Engineer: The site on profilin from Colletotrichum mixes nonpolar side chains with acidic and basic ones, spread across a helix and neighbouring strands. A binder has to cover the greasy parts without stranding the charges away from water or a partner.

The target sequence is: MSWQAYVDTSLVGTGHVDKAAIISIAGDSAWASTAGFTLSATEMKVIADIVKGDKTVTDKAFADGLFIGGERYVMARAEEGAIYARKGKEGIAVAKSTQAVLLGHHSEVQQAGNATQAVQKLADYLVSVGY

The starting minibinder, 63 residues long, is: GLSKKEMLEMIDMAMDMVFAEMERIMAGAKHSDGEEREERAKAMKAYAKIYAFLQALYDELAQ

The predicted pose of the binder on its target:
Amino acid sequence: MSWQAYVDTSLVGTGHVDKAAIISIAGDSAWASTAGFTLSATEMKVIADIVKGDKTVTDKAFADGLFIGGERYVMARAEEGAIYARKGKEGIAVAKSTQAVLLGHHSEVQQAGNATQAVQKLADYLVSVGY
Amino acid sequence: GLSKKEMLEMIDMAMDMVFAEMERIMAGAKHSDGEEREERAKAMKAYAKIYAFLQALYDELAQ
């Protein structure tokens, strides 16, 4: 299954996420994304650093916000290789696998817990198959 | 007492209230020195712990 198929089917196709992206664990390249859901190089690096446990980058994100697609989200959780951040009633769930970082955005009519679970489930699957 | 639905609604409201305070703190943030940023990070992490507890309670009850 291609990386784009993971985004389209295993994340967006769940109905719990309306936009998604998969980036390298190093935070230096985007492997797939929903059209229009684009992270800058700086944004990818910050997310990768946070999920790998960088305390300084994590504290800065708590203090200043997490920027995704140029939009500021308030980070409500950052631990154990996972992030949850909100902008109003919308949110972004993040989880890492061995080689990738997965992001799922949910709309105001989607549930944060369901989005987080969908993202984590795919991350766990990728780990199980070596990614 | 409260029904399961009513309890989940109350937890969801509490989470929104915690998040609204976090948004307020963030919206008031300006370019600041390390002390102000560090104090803000500490406050935001404390609210995040409360938020995470409420989320865990919500998830447990919703099972």
């Amino acid at each position: 299954m291609s990386w784009q198929a993971y985004v389209d089917t295993s994340l967006v196709g769940t109905g719990h996420v309306d936009k998604a992206a998969i980036i390298s664990i190093a935070g230096d390249s985007a492997w797939a994304s929903t059209a229009g859901f684009t992270l800058s190089a700086t944004e990818m690096k910050v997310i990768a650093d946070i999920v790998k446990g960088d305390k300084t980058v994590t504290d800065k994100a708590f203090a200043d916000g997490l920027f995704i697609g140029g939009e500021r989200y308030v980070m409500a959780r950052a631990e154990e290789g996972a992030i949850y951040a909100r902008k109003g009633k919308e949110g972004i769930a993040v989880a890492k696998s061995t080689q990738a970082v997965l992001l799922g955005h949910h709309s105001e009519v989607q549930q944060a817990g369901n989005a987080t679970q969908a993202v984590q489930k795919l991350a766990d699957y990728l780990v199980s198959v070596g990614y | 007492g409260l029904s399961k639905k009513e309890m989940l609604e109350m937890i969801d409201m509490a989470m929104d209230m915690v998040f609204a305070e976090m948004e307020r703190i963030m919206a008031g943030a300006k370019h600041s020195d390390g002390e102000e940023r560090e104090e803000r990070a500490k406050a935001m992490k404390a609210y995040a712990k409360i938020y995470a507890f409420l989320q865990a309670l919500y998830d447990e009850l919703a099972q």

How should I read the results?

Analyst: Every structure and binding effect here is a computed prediction, not a laboratory measurement. Each step mutates the binder and is compared with the current lead, initially the starting design.

Engineer: What do Met44Leu and Lys45Arg do together in helix 2?

Analyst: They are predicted to weaken binding greatly. Both positions still rest against target Phe62, and arginine keeps the salt bridge to target Asp59 while shedding lysine's closeness to target Lys55. Binder Ala41 loses contact with Asp59, but these modest shifts don't explain such a loss or single out either mutation.

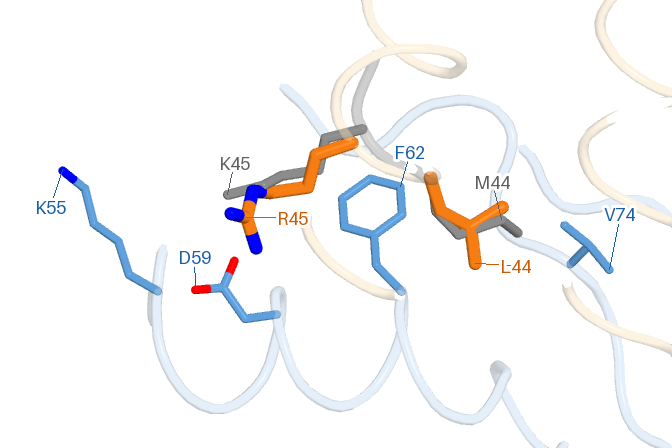
Met44Leu and Lys45Arg, with old side chains gray, new ones orange, and target Lys55, Asp59, Phe62 and Val74 blue. These views use one predicted model apiece and draw its polar contacts as dashes; the text goes by what most predictions agree on, which may be fewer bonds.

Engineer: And Glu60Arg, near the end of that helix?

Analyst: Predicted binding is about the same, so the current lead stays. Neither side chain makes a lasting target contact, which probably explains why reversing the charge matters so little.

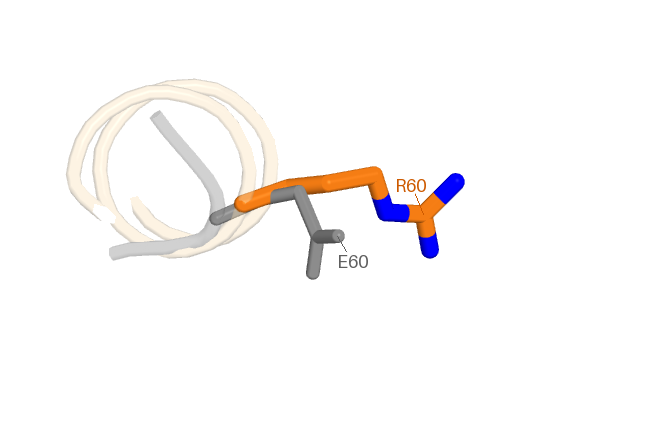
Glu60Arg, with no target residue near enough to draw.

Engineer: What about Met22Lys in helix 1?

Analyst: That is expected to hurt badly. Lysine keeps methionine's contact with target Val74 and adds a hydrogen bond to the target Met75 backbone, while binder Tyr51 loses its hydrogen bond to target Arg86. The new bond may not repay the cost of stripping water from a charged group.

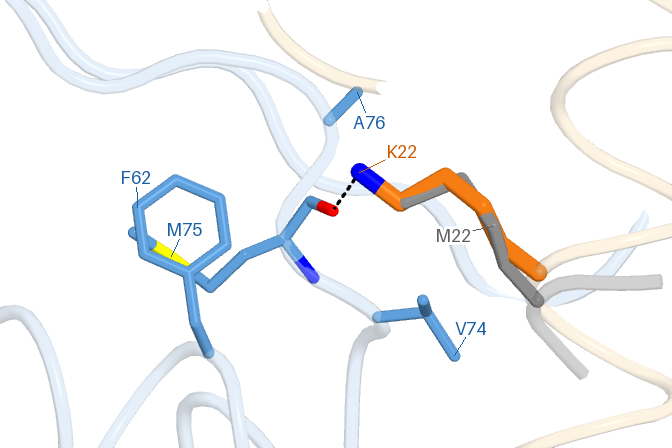
Met22Lys beside target Phe62, Val74, Met75 and Ala76.

Engineer: How does Met15Trp fare, earlier in that helix?

Analyst: It is predicted to weaken binding sharply. Methionine only grazes target Arg86, tryptophan finds no stable partner, and binder Ala41 loses target Asp59. The bulky ring might disturb the binder's own packing, but the contacts leave the cause unclear.

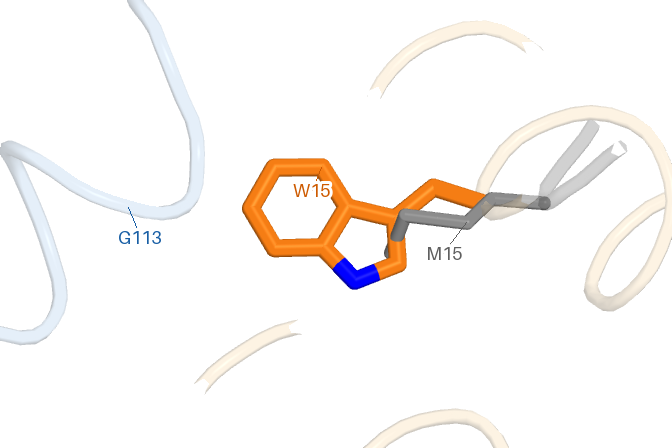
Met15Trp with target Gly113.

Engineer: What happens with Ala48Ile in helix 2?

Analyst: It is expected to hurt severely. Alanine sits against target Phe62 and Ala76, whereas the isoleucine variant cannot be placed reliably on the target. Its contacts are therefore unknown, though a larger, branched side chain plausibly doesn't fit.

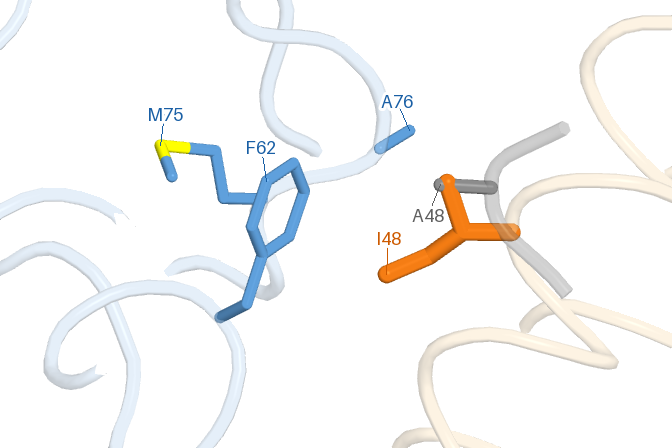
Ala48Ile with target Phe62, Met75 and Ala76.

Engineer: And Met26Arg, late in helix 1?

Analyst: Binding is predicted to weaken greatly. Methionine spans target Ala63, Asp64, Gly65, Arg72 and Val74. Arginine keeps only Asp64 and Arg72, and brings its positive charge close to the latter's. Binder Met22 gains target Ala76, but binder Tyr51 loses its bond to target Arg86. Repulsion and reduced packing are likely causes.

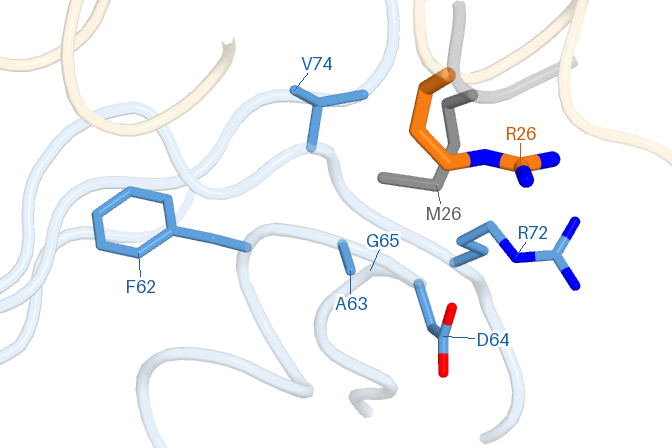
Met26Arg among target Ala63, Asp64, Gly65, Arg72 and Val74.

Engineer: What about Asp16Tyr with Phe19Glu, both in helix 1?

Analyst: The pair is expected to hurt a great deal. Aspartate's salt bridges to target Arg86 and Lys89 vanish, and tyrosine holds nothing steadily. Glutamate forms its own bridge to Arg86 but gives up phenylalanine's contact with target Val74. Binder Glu23 and Tyr51 also lose hydrogen bonds, so the new charge pair apparently cannot cover the losses.

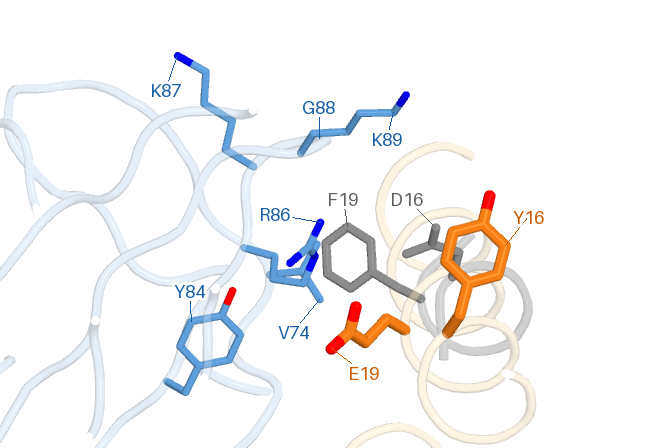
Asp16Tyr and Phe19Glu near target Val74, Arg86, Gly88 and Lys89.

Engineer: Back at position 26, what does Met26Asn do?

Analyst: It is predicted to weaken binding. Asparagine hydrogen-bonds to target Arg72 and the target Phe62 backbone, and still touches target Val74, but methionine's broad packing is gone. Binder Met22 shifts from Val74 to target Ala76, and binder Glu23 loses its bond to the target Gly88 backbone. Polar bonds seem a poor trade for nonpolar coverage here.

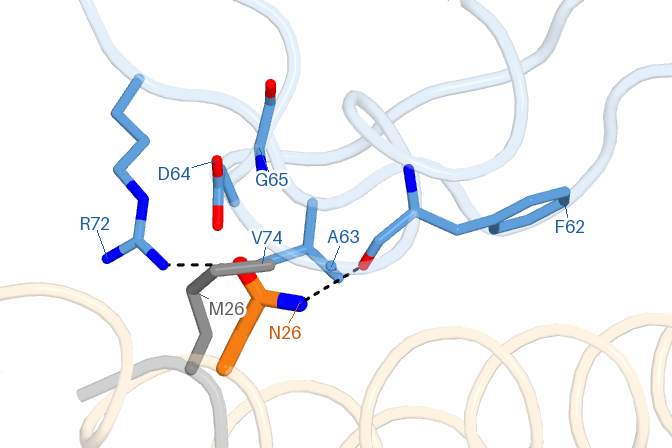
Met26Asn with target Phe62, Arg72 and Val74.

Engineer: How about Arg40Met in helix 2?

Analyst: That is expected to hurt heavily. Arginine lies against target Ala63, hydrogen-bonds to its backbone and forms a salt bridge with target Asp64. Methionine keeps none of this, and binder Met26 loses Ala63 too. A long side chain seems insufficient without the charged, hydrogen-donating tip.

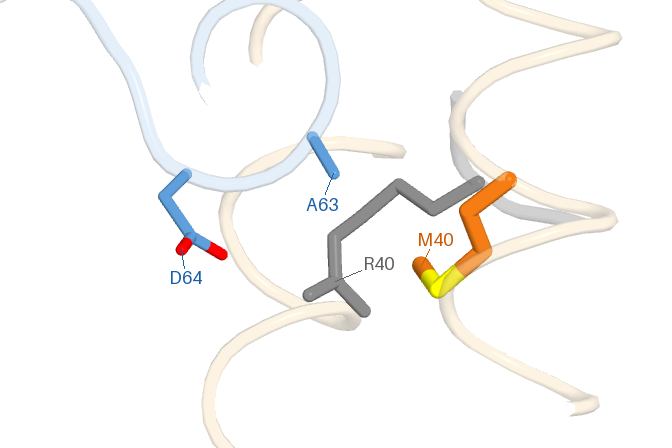
Arg40Met beside target Ala63 and Asp64.

Engineer: What follows from Met26Pro and Ala27Gly in helix 1?

Analyst: Much weaker binding is predicted. Methionine's wide contact shrinks to proline brushing target Ala63, position 27 stays marginal, and binder Arg37 loses Ala63. Proline and glycine both tend to destabilize helices, so either could contribute.

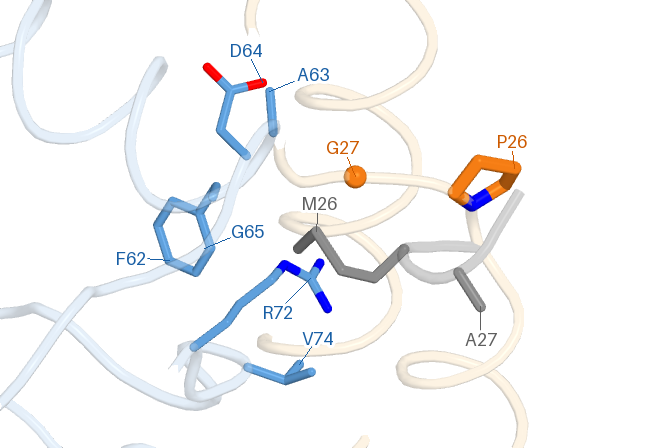
Met26Pro and Ala27Gly near target Ala63, Asp64, Arg72 and Val74.

Engineer: And Arg37Tyr, early in helix 2?

Analyst: It is predicted to strengthen binding, and this design becomes the current lead. Arginine touches target Ala63 and pairs with target Asp64. Tyrosine gives up that salt bridge but lies against both residues and target Lys60, hydrogen-bonding to the Lys60 backbone. The ring's fit along the target helix apparently outweighs contacts lost by binder Glu23, Met26 and Ala41.

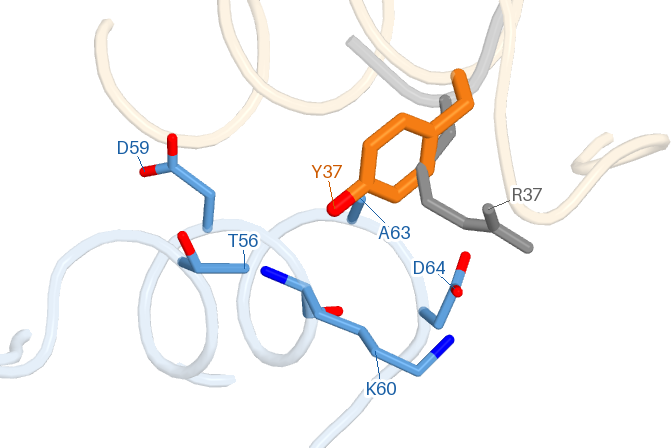
Arg37Tyr with target Lys60, Ala63 and Asp64.

Engineer: On that lead, what do Glu23Gln in helix 1 and Lys45Arg in helix 2 do?

Analyst: Together they are expected to hurt greatly. Position 23 only skims target Val74 and Gly88 either way. Arginine retains the salt bridge to target Asp59 and contact with target Phe62, but not lysine's packing against Asp59, while binder Tyr51 gains target Tyr84. That hardly explains the drop. Lys45Arg now appears in two unfavorable pairs, which is suggestive but doesn't isolate it.

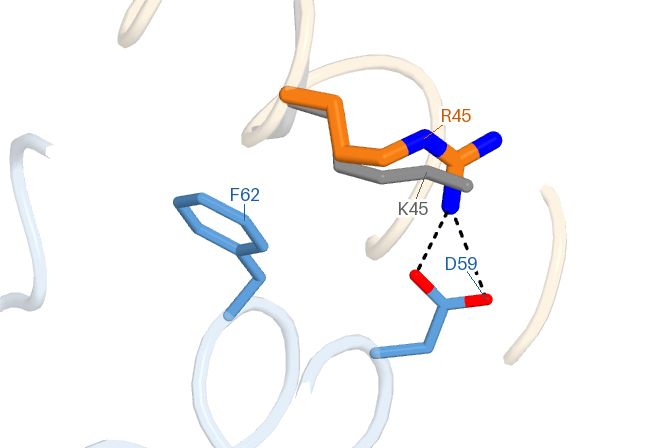
Lys45Arg beside target Asp59 and Phe62.

Engineer: What about Met26Ile and Ala48Ser, one on each helix?

Analyst: This step is expected to help, and both mutations join Tyr37 in the current lead. Isoleucine keeps target Arg72 and Val74, trading target Asp64 and Gly65 for Ala63. Serine stays against target Phe62 and adds a hydrogen bond to the target Ala76 backbone. Binder Phe19 and Met22 gain Ala76, with Met22 leaving Val74, and binder Tyr51 gains target Arg77 while losing its bond to target Arg86. Nonpolar packing at 26 and a small hydrogen-bond donor at 48 both look suitable, but the credit can't be divided.

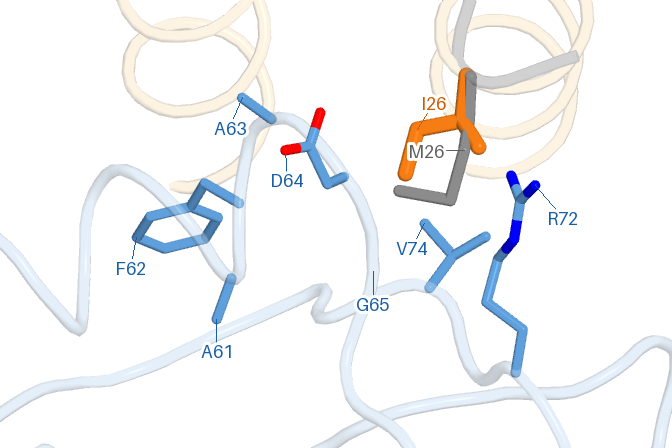
Met26Ile among target Ala63, Asp64, Gly65, Arg72 and Val74.

Engineer: How do Phe19Lys in helix 1 and Tyr51Ile in helix 2 fare?

Analyst: They are predicted to weaken binding sharply. Lysine loses phenylalanine's contacts with target Val74 and Ala76 and sets a positive charge beside target Arg86. Isoleucine keeps target Arg77 but loses tyrosine's reach to target Ala76 and Tyr84. Despite some gains at binder Ile26 and Ala41, lost aromatic coverage and repulsion probably dominate.

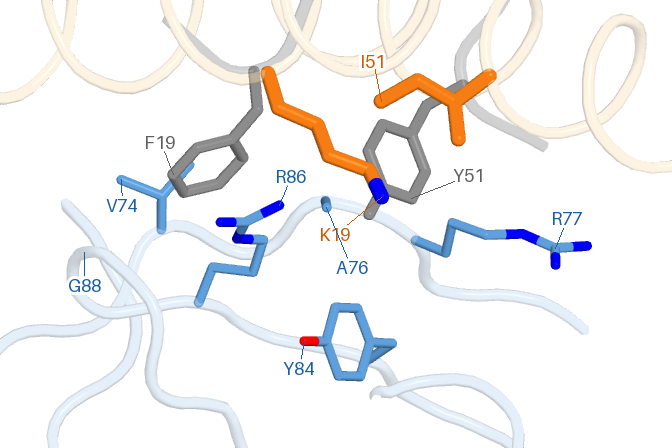
Phe19Lys and Tyr51Ile with target Val74, Ala76, Arg77, Tyr84 and Arg86.

Engineer: And Glu36Asn, near the start of helix 2?

Analyst: It is expected to hurt. Neither residue holds the target steadily, and binder Ala41 actually gains target Asp59, so the contacts offer no explanation. Asparagine's lower preference for helices is one possibility.

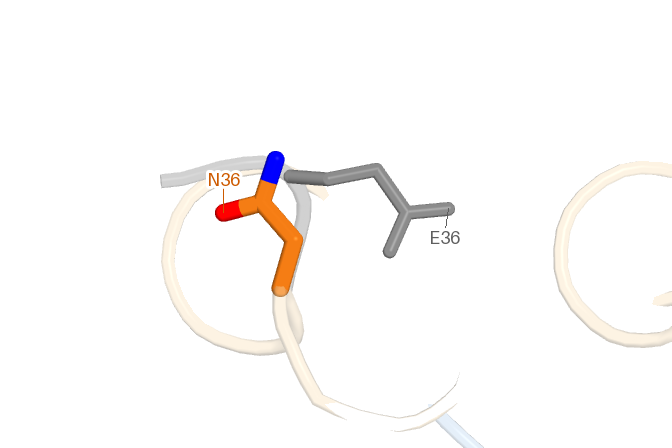
Glu36Asn, with the old binder overlaid on the new pose and no target residue near enough to draw.

Engineer: What does Met22Lys do on the current lead?

Analyst: Again, binding is predicted to weaken greatly. Methionine's contact with target Ala76 gives way to lysine touching target Val74 and bonding to the target Met75 backbone. Among other shifts, binder Ser48 loses its hydrogen bond to Ala76. The same result in two backgrounds suggests that this spot tolerates a positive charge poorly.

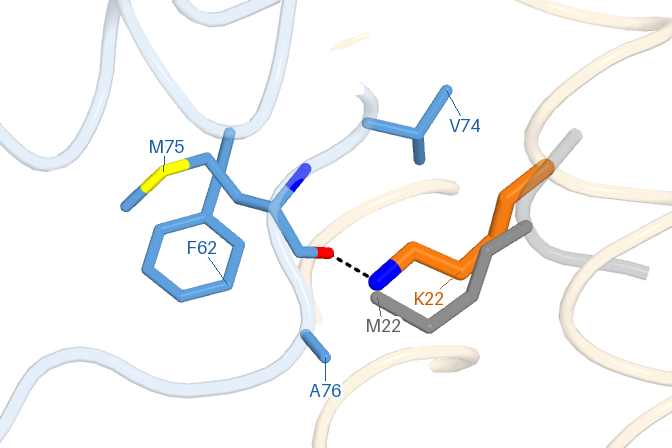
Met22Lys with target Phe62, Val74, Met75 and Ala76.

Engineer: What about Asp16Phe in helix 1 with Ala41Val in helix 2?

Analyst: The combination is expected to hurt. Phenylalanine replaces the salt bridge to target Arg86 with glancing contacts there and at target Gly88 and Lys89. Valine settles against target Asp59, which alanine only brushes, while binder Lys45 loses its packing there. The missing charge pair is a plausible cause, though this step alone can't show it.

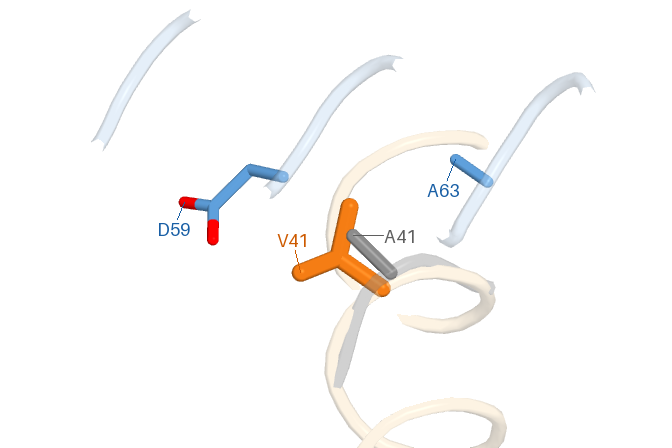
Ala41Val beside target Asp59 and Ala63.

Engineer: And Glu23Ser in helix 1 with Ser32Arg in the connecting loop?

Analyst: No real change in binding is predicted, and neither is kept. Both positions only graze the target before and after, 23 near target Val74 and 32 near target Asp64. Binder Phe19 and Met22 lose target Ala76 while Met22 regains Val74, apparently with little net effect.

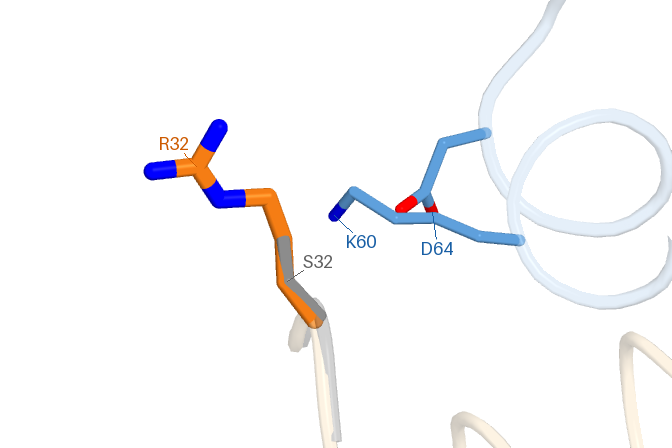
Ser32Arg near target Lys60 and Asp64.

Engineer: What does Ala41Val do alone?

Analyst: It leaves predicted binding about level, so the current lead stands. Valine again takes over packing against target Asp59 from binder Lys45, and binder Tyr51 regains its bond to target Arg86. This points to Asp16Phe as the likely liability in the earlier pair.

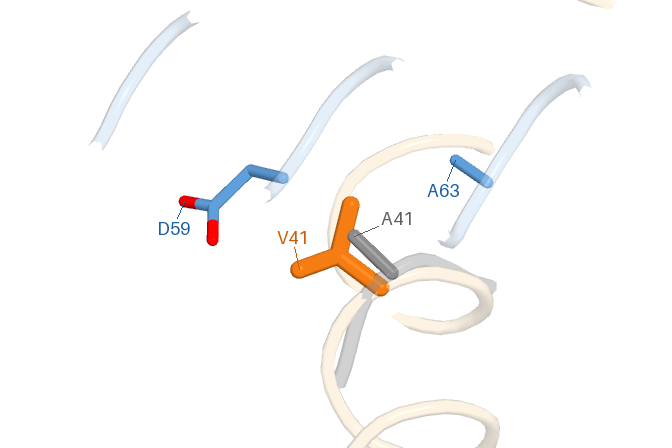
Ala41Val with target Asp59 and Ala63.

Engineer: Which design is best overall?

Analyst: The one carrying Met26Ile, Arg37Tyr and Ala48Ser. It is predicted to bind far more strongly than the start, and its interface is modelled with confidence.

Its sequence is: GLSKKEMLEMIDMAMDMVFAEMERIIAGAKHSDGEEYEERAKAMKAYSKIYAFLQALYDELAQ

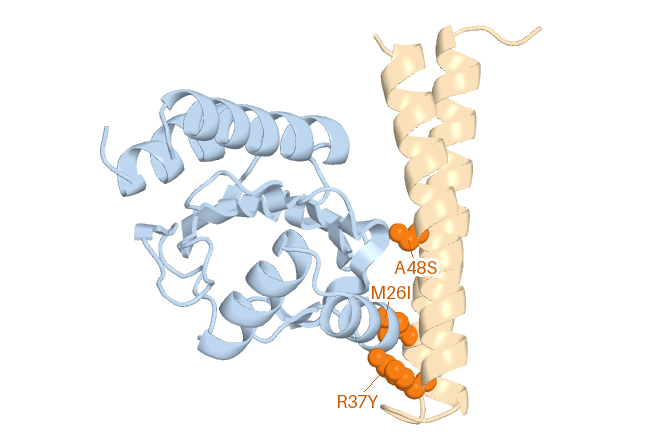
The final complex, with the target pale blue, the binder pale orange and the side chains that differ from the start as orange spheres.

Engineer: So what does this target want from a binder?

Analyst: The predictions favor a largely nonpolar centre flanked by matched charges. Binder Phe19, Met22 and Ile26 cover the target strand around Val74 and Ala76, and binder Tyr51 extends that cover to target Arg77 and Tyr84. Binder Met44 and a small residue at 48 meet target Phe62, with serine also reaching the target backbone. Along the target helix, tyrosine is favored over arginine at binder position 37. Binder Asp16, Arg40 and Lys45 pair with target Arg86, Asp64 and Asp59 respectively, with the most direct evidence for Arg40.

The predictions disfavor positive charge at binder positions 22 and 26, asparagine at 26, and added bulk at 15 or 48. Replacing the aromatics at 19 and 51, swapping Lys45 for arginine, and putting proline and glycine into helix 1 also look risky, though only paired mutations show it. Positions away from the target deserve care too, as Glu36Asn suggests. An added hydrogen bond appears most useful when the nonpolar packing around it survives.